Designing a helical minibinder against a Bacteroidales DUF4468 protein

The binder covered a patch of β-strands and neighbouring loops on a DUF4468 domain-containing protein from Bacteroidales, along with part of its greasy N-terminal stretch. All structures were computed, and each edit's effect was judged from a model's prediction of the interface rather than from experiment.

Target sequence: MKKYIATAMLILITGFQLKAQKGTEQVFTSIPVVNGKVVFRQFIYTGTELSPEKKYDLLCQWAKNRYTKDPYLISLRYNNENLSITVSSKVELMVPGNKGSKNGKMLMSYRFDASITGAGCMFVVRDIYYEQADAKDSSSPIVAYPAEEMITNSAISSSTGEQKELRTALQKQTLTFLNELYNNLNKVFNTQE

Starting binder, 63 residues in three helices: SREEQIAEVKKLAKGMDKESLYKMMVGLMQASQEAYKNNDKELAELLYEFFDAAFEVAEEKLQ

The predicted pose of the binder on its target:
């Protein structure tokens, strides 16, 4: 009865060596929910030729280049003991505007952790929430909506009208951003000059 | 059940050395992507859940 699980894993283990990951692949295709939380996890395989310390140097250089000029960066922390970084940041997501407008914006807040291992880099994004991107209305309280209430399949299916359209667009834009983030970092480990 | 399948993946992953575990994780990730390209979203999501379970074990093994 459980034989297909063991068989699938054996096939997957042997398939591991078929090809290198390309920088344009979609590694996130749906919204994972584990214990009621939206957490995106991936692994960037880099092999063992570079030392963990060299990989960490590349990771830190990448993070500095990507985030230090970003006006939405909240924090970028380096942990040299664990060869890891932690980023808290926001990104603008383009969504359908109100009736008659083509361009709406929401801000997605996220926490991103990347950790160097002996064979690659562990990639984790969590604590995702959304808010209106109204840069001119700084005096009003900002209402933030967690990803669990907005972009899960159940959140979309339980909504109607403009809210459903918004949540569907947020799901797509979130996946697009996270795939871009993953591929951008993957190129660092898989493109050396 | 899905819970039982996830528990079996974690049990297998806990018994693996780190290098074998990383290979299994990459294999699961790639198979999930292939299932998605083949429009088998149900299989792709299942394989990603297995990847996620293995990833959780891998995090426990890191220092």
């Amino acid at each position: 009865m459980k034989k297909y699980i063991a068989t699938a894993m054996l096939i997957l283990i042997t398939g591991f060596q078929l090809k290198a990951q390309k920088g344009t692949e979609q590694v996130f295709t749906s919204i994972p929910v584990v214990n009621g939380k939206v957490v995106f996890r991936q692994f960037i395989y880099t092999g063992t030729e570079l030392s963990p310390e060299k990989k960490y140097d590349l990771l830190c250089q990448w993070a500095k280049n990507r985030y230090t000029k970003d006006p939405y960066l909240i924090s970028l922390r380096y942990n040299n003991e664990n060869l890891s970084i932690t980023v808290s940041s926001k990104v603008e997501l383009m969504v359908p505007g109100n009736k008659g407008s083509k361009n709406g914006k929401m801000l997605m807040s996220y926490r991103f952790d990347a950790s160097i291992t002996g064979a690659g880099c562990m990639f984790v994004v969590r604590d995702i929430y959304y808010e209106q991107a109204d840069a001119k209305d700084s005096s009003s309280p900002i209402v933030a909506y967690p990803a669990e209430e907005m972009i899960t399949n159940s959140a979309i299916s339980s909504s109607t009208g403009e809210q459903k359209e918004l949540r569907t667009a947020l799901q797509k834009q979130t996946l697009t951003f996270l795939n871009e983030l993953y591929n951008n970092l993957n190129k660092v480990f898989n493109t050396q000059e | 059940s899905r819970e039982e399948q996830i528990a079996e993946v974690k049990k297998l992953a806990k018994g693996m050395d780190k290098e074998s575990l990383y290979k299994m994780m990459v294999g699961l990730m790639q198979a999930s992507q292939e299932a998605y390209k083949n429009n088998d979203k149900e299989l792709a999501e299942l394989l990603y859940e297995f990847f996620d379970a293995a990833f959780e074990v891998a995090e426990e093994k890191l220092q």

Each variant was built on the best design so far, called the baseline, and compared with it.

The first variant combined E8W, Y36L and F51L. The binder's E8 had touched target K2, Y36 had rested on target T29, and F51 had lain across target R41, Q42 and F43. The calculation disfavored the set. No reliable pose emerged; losing two aromatic contacts may have contributed, but the edits could not be separated.

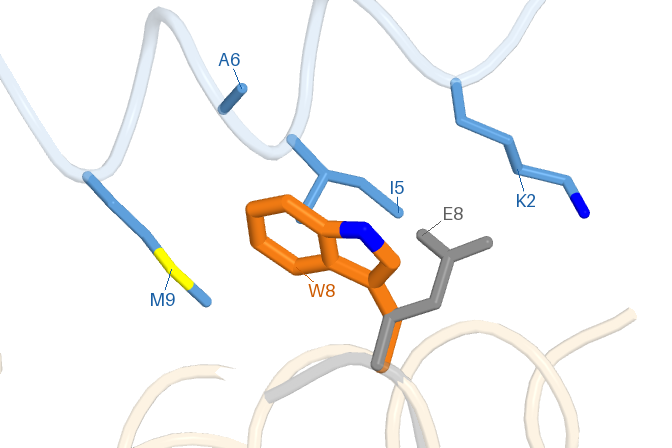
E8W laid onto the earlier pose near target K2, I5, A6 and M9, with the old side chain gray, the new one orange and target residues blue. Dashes in these pictures mark polar contacts in a single prediction; a bond that most other predictions lack is treated as absent in the text.

Next came L12F and Q33N with F55I. L12 had contacted target M9, Q33 had hydrogen-bonded to target Q21, and F55 had covered target R41, Q42, M122 and V124. Predicted binding was essentially unchanged, and the baseline stayed. In a shifted pose, F12 met target T7, L10 and I11, N33 lay by target S30 and P32, and I55 touched target F43 and M122. New contacts apparently offset those lost.

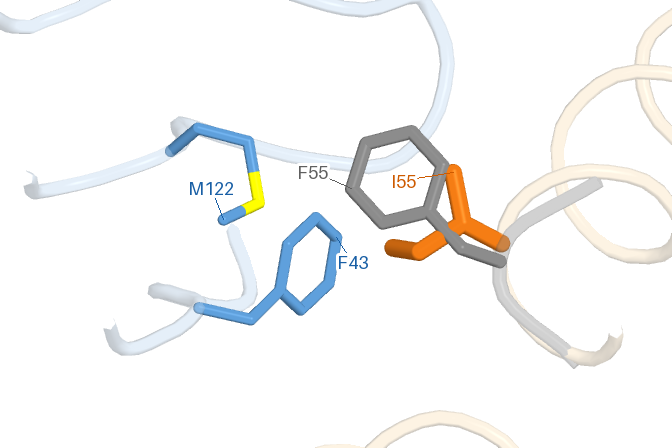
F55I beside target F43 and M122, with the old binder laid onto the new pose.

L12Q, V26A and G27A were tried together. L12 had leaned on target M9, V26 on target F16, F43 and Y45, and G27 had only grazed target L12 and F16. The predicted effect was positive, making this the baseline. Q12 hydrogen-bonded to target T7, A26 fitted against target L18, F43 and Y45, and A27 met target F16. The binder's Q30 also gained target F16 and L18. Alanines may have let this loop settle against helix 2, and alanine suits a helix better than glycine does, though no edit was isolated.

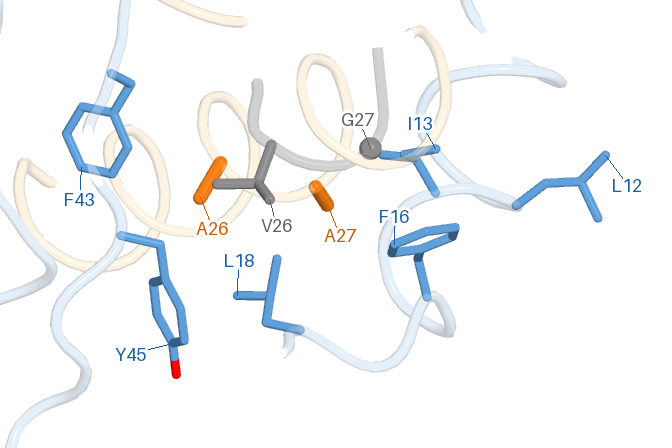
V26A and G27A with target F16, L18, F43 and Y45.

M29N, on its own, replaced a helix 2 methionine that had packed against target Q42. It was predicted to improve binding and was carried forward. N29 hydrogen-bonded to target Q42 and touched target F43. A short amide probably suited the polar glutamine better than a greasy chain had.

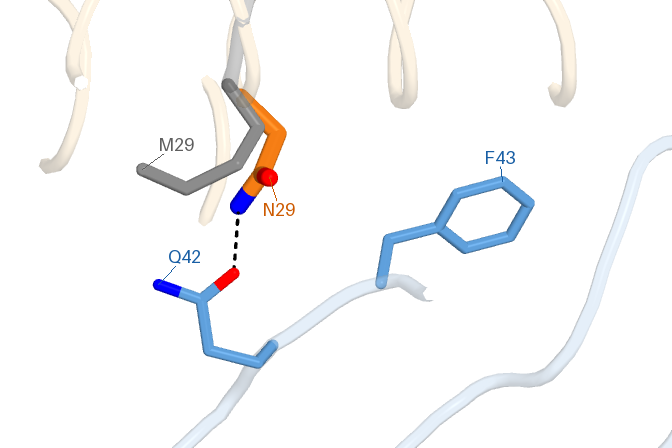
M29N beside target Q42 and F43.

The following variant carried E34S, Y48L and E56S. E34 had formed a salt bridge with target K19, Y48 had hydrogen-bonded to the backbone of target R41, and E56 had brushed that arginine. The calculation strongly disfavored it, and the binder could not be placed with confidence. Leucine lacks tyrosine's hydroxyl and serine lacks glutamate's charge, so either loss could have mattered.

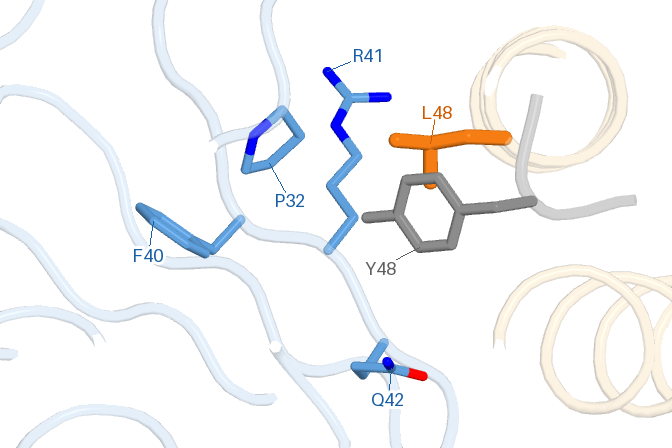
Y48L near target P32, F40, R41 and Q42.

V9A, Y22F and L62M altered residues that had touched target L10, T117 and M122, respectively. This set was favored by the calculation and became the baseline. A9 made little contact, F22 stayed on target T117, and M62 spanned target T117 and M122. Methionine's longer, flexible chain may have fitted these strands better, although the credit belonged to the group.

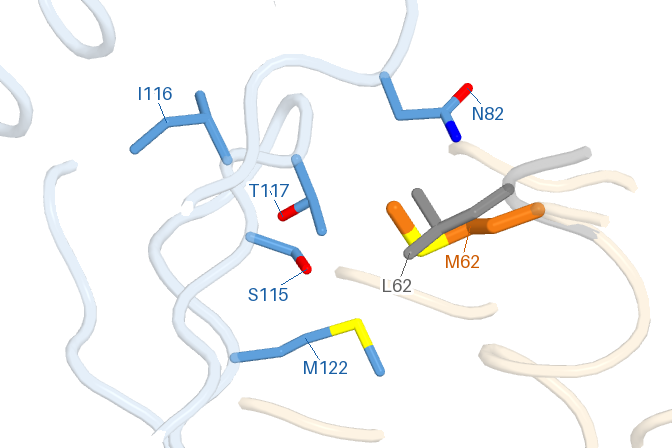
L62M near target T117 and M122.

F22L then changed only the helix 2 ring resting on target T117. The predicted effect was large and negative. L22 still touched target T117, while contacts elsewhere with target A6, L10 and I13 disappeared. The local contacts did not explain the drop, but since tyrosine and phenylalanine had both served here, a ring may have helped hold the binder in position.

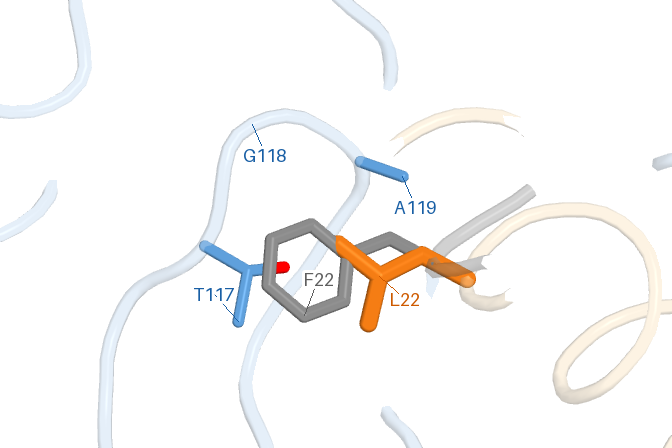
F22L beside target T117, G118 and A119.

Helix 3 received D52K, F55L and M62R. D52 had paired with the charge of target R41, F55 had covered target R41, M122 and V124, and M62 had lain on target T117 and M122. These edits were predicted to impair binding severely, leaving no dependable pose. Lysine facing arginine would be repelled, and a charge at 62 would be a poor partner for methionine; both were plausible causes.

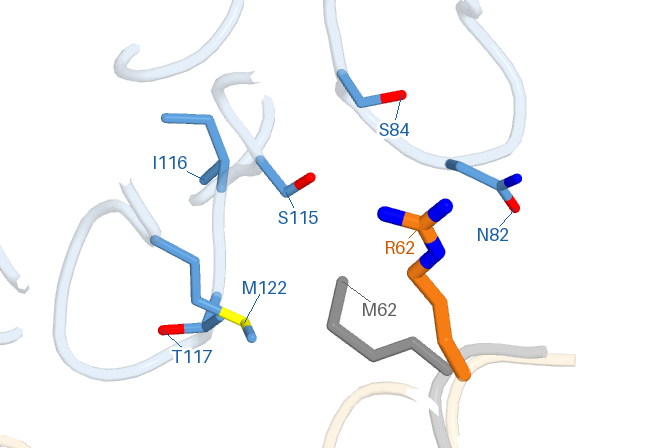
M62R laid onto the earlier pose near target T117 and M122.

In helix 2, M25K, N29L and E34I were combined. M25 had packed against target F43 and M122, N29 had hydrogen-bonded to target Q42, and E34 had touched target F16. The variant was heavily disfavored by the calculation. Its placement was uncertain, but putting a charge on a hydrophobic patch while removing the amide at 29 probably mismatched both sites.

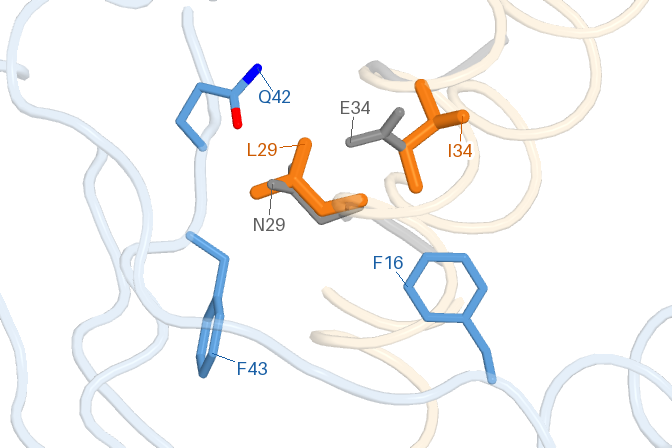
N29L and E34I laid onto the earlier pose near target F16, Q42 and F43.

Another variant made E34Q, K37G and F50L. E34 had lain against target F16, K37 had formed a salt bridge with target E25, and F50 had touched target A6 and M9. Its predicted effect was strongly negative. None of the new residues kept a stable contact, and the binder's A27 and Q30 lost target F16. Glycine removed the salt bridge and may also have loosened the end of helix 2.

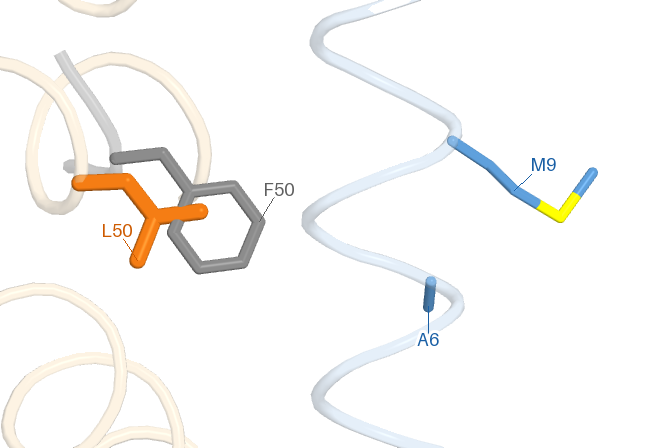
F50L near target A6 and M9.

K23Q, L28I and Q30R followed. K23 had skimmed target L18 and A119, L28 had packed on target L10 and I13, and Q30 had touched target F16 and L18 while hydrogen-bonding to the backbone of target K19. The model predicted much weaker binding. Q23 reached target A119, I28 lost steady contact, and R30 lay on target L18 and Y45 without the backbone bond. The binder's hold on this loop had probably suffered.

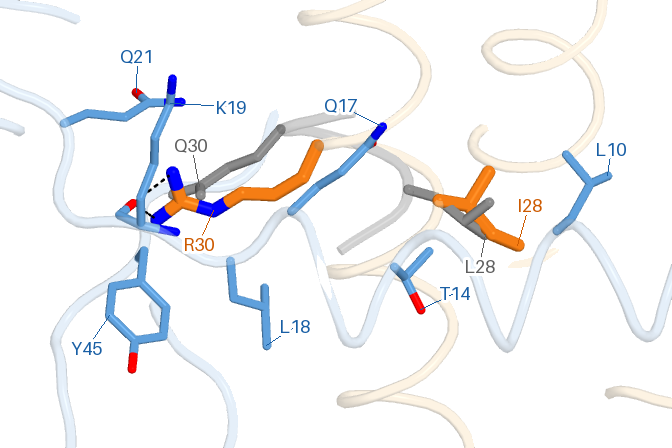
Q30R and L28I with target L10, L18, K19 and Y45.

L28F, A31I and M62Y each added bulk. L28 had met target L10 and I13, A31 target F16, and M62 target T117 and M122. The calculation disfavored them by a wide margin. The pose moved, with F28 on target M9 and L12, I31 on target L12, and Y62 making no lasting contact. The larger side chains may not have fitted the earlier arrangement.

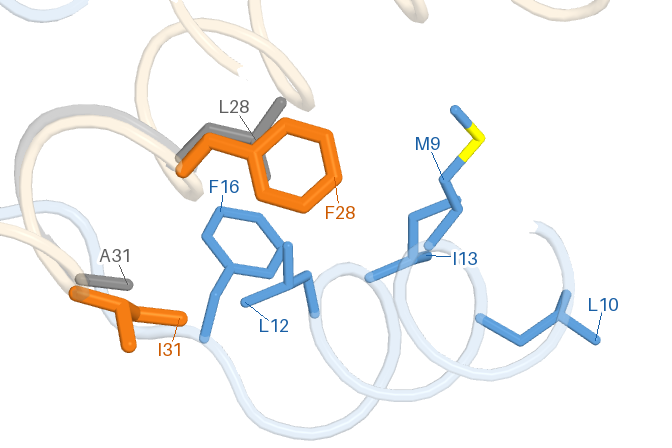
L28F and A31I among target M9, L10, L12, I13 and F16.

Y48D, F55L and E56Y all changed neighbours of target R41. Y48 had bonded to its backbone, F55 had packed on it and on target M122 and V124, and E56 had formed a salt bridge with it. The predicted effect was sharply negative, and no trustworthy pose was found. Aspartate was probably too short to replace tyrosine, although disturbing so much around one arginine left the cause unresolved.

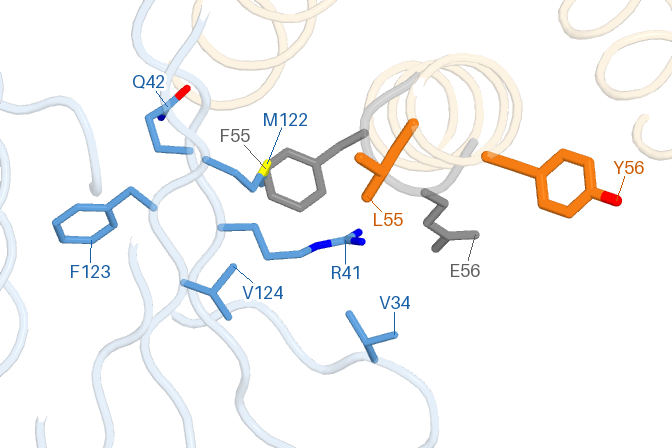
F55L and E56Y near target R41, M122 and V124.

M24F, F50M and D52L came next. M24 had touched target L10, F50 had touched target A6 and M9, and D52 had made a salt bridge with target R41. The set was predicted to improve binding and became the baseline. F24 and M50 had no persistent target contacts, while L52 packed on target R41, presumably using the arginine's nonpolar stem. The binder's F22, K23 and A26 gained target F43, L18 and Y45, respectively. Helix 2 may have seated better, but no single edit could be credited.

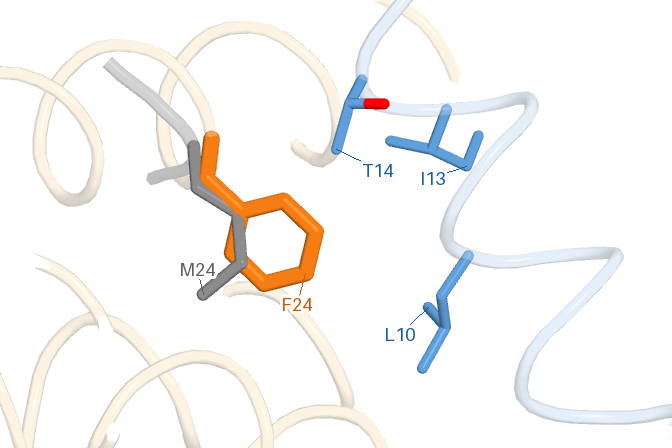
M24F near target L10, I13 and T14.

A26F, K37Y and L47Q were then tested. A26 had nestled against target L18, F43 and Y45, K37 had paired with target E25, and L47 had lacked a steady contact. The variant was predicted to impair binding greatly. The binder shifted: F26 moved to target Q42, Y37 to target S30 and N153, and Q47 just reached target L12. N29 lost a hydrogen bond to the backbone of target F43. A ring was probably too large for the space at 26, and the lost salt bridge may have added to the cost.

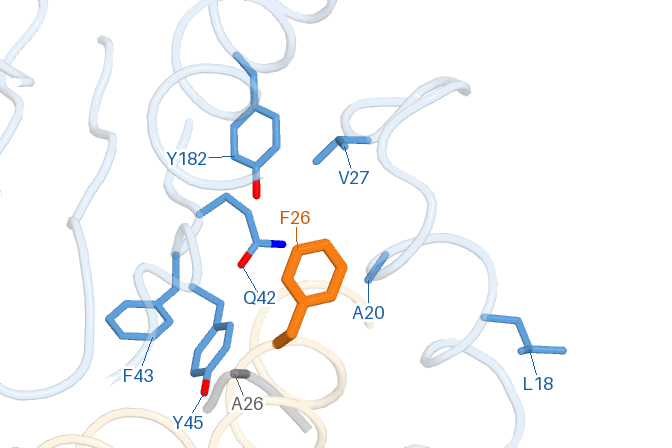
A26F with target L18, Q42, F43 and Y45.

The best design overall carried V9A, L12Q, Y22F, M24F, V26A, G27A, M29N, F50M, D52L and L62M. The calculation favored it far above the start and modelled its interface with confidence.

Final binder: SREEQIAEAKKQAKGMDKESLFKFMAALNQASQEAYKNNDKELAELLYEMFLAAFEVAEEKMQ

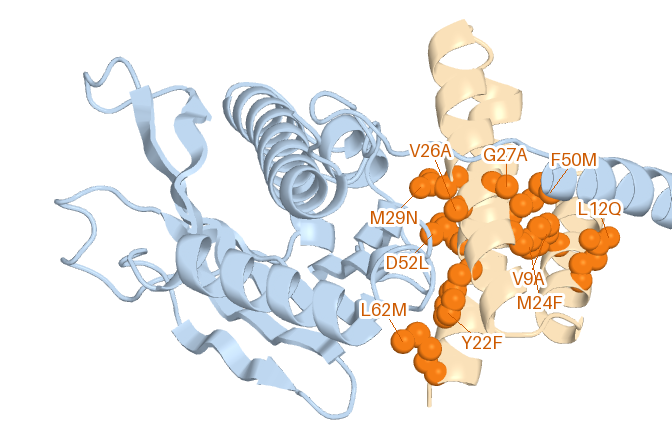
The final complex, with the target pale blue, the binder pale orange and side chains that differ from the start as orange spheres.

The predictions favored an interface carried by binder helices 2 and 3. On helix 2, they favored an aromatic ring at 22 against target F43 and T117, and asparagine at 29 bonding to target Q42 and the F43 backbone. Only these two positions were edited alone. The best design also had hydrophobic M25 on target F43 and small residues at 26 and 27 against target F16, L18, F43 and Y45. Its polar links ran from Q30, Q33 and K37 to the target's K19 backbone, Q21 and E25, respectively.

On helix 3, the favored arrangement surrounded target R41 with a backbone hydrogen bond from Y48, packing from L52 and F55, and a salt bridge from E59. F51 covered target Q42 and F43, while flexible M62 lay on target T117 and M122. With the caution that they came in groups, the changes to avoid were bulk at 26, 28 or 31, positive charge at 25, 52 or 62, leucine at 51 or 55, and loss of the polar contacts at 30, 37 or 48.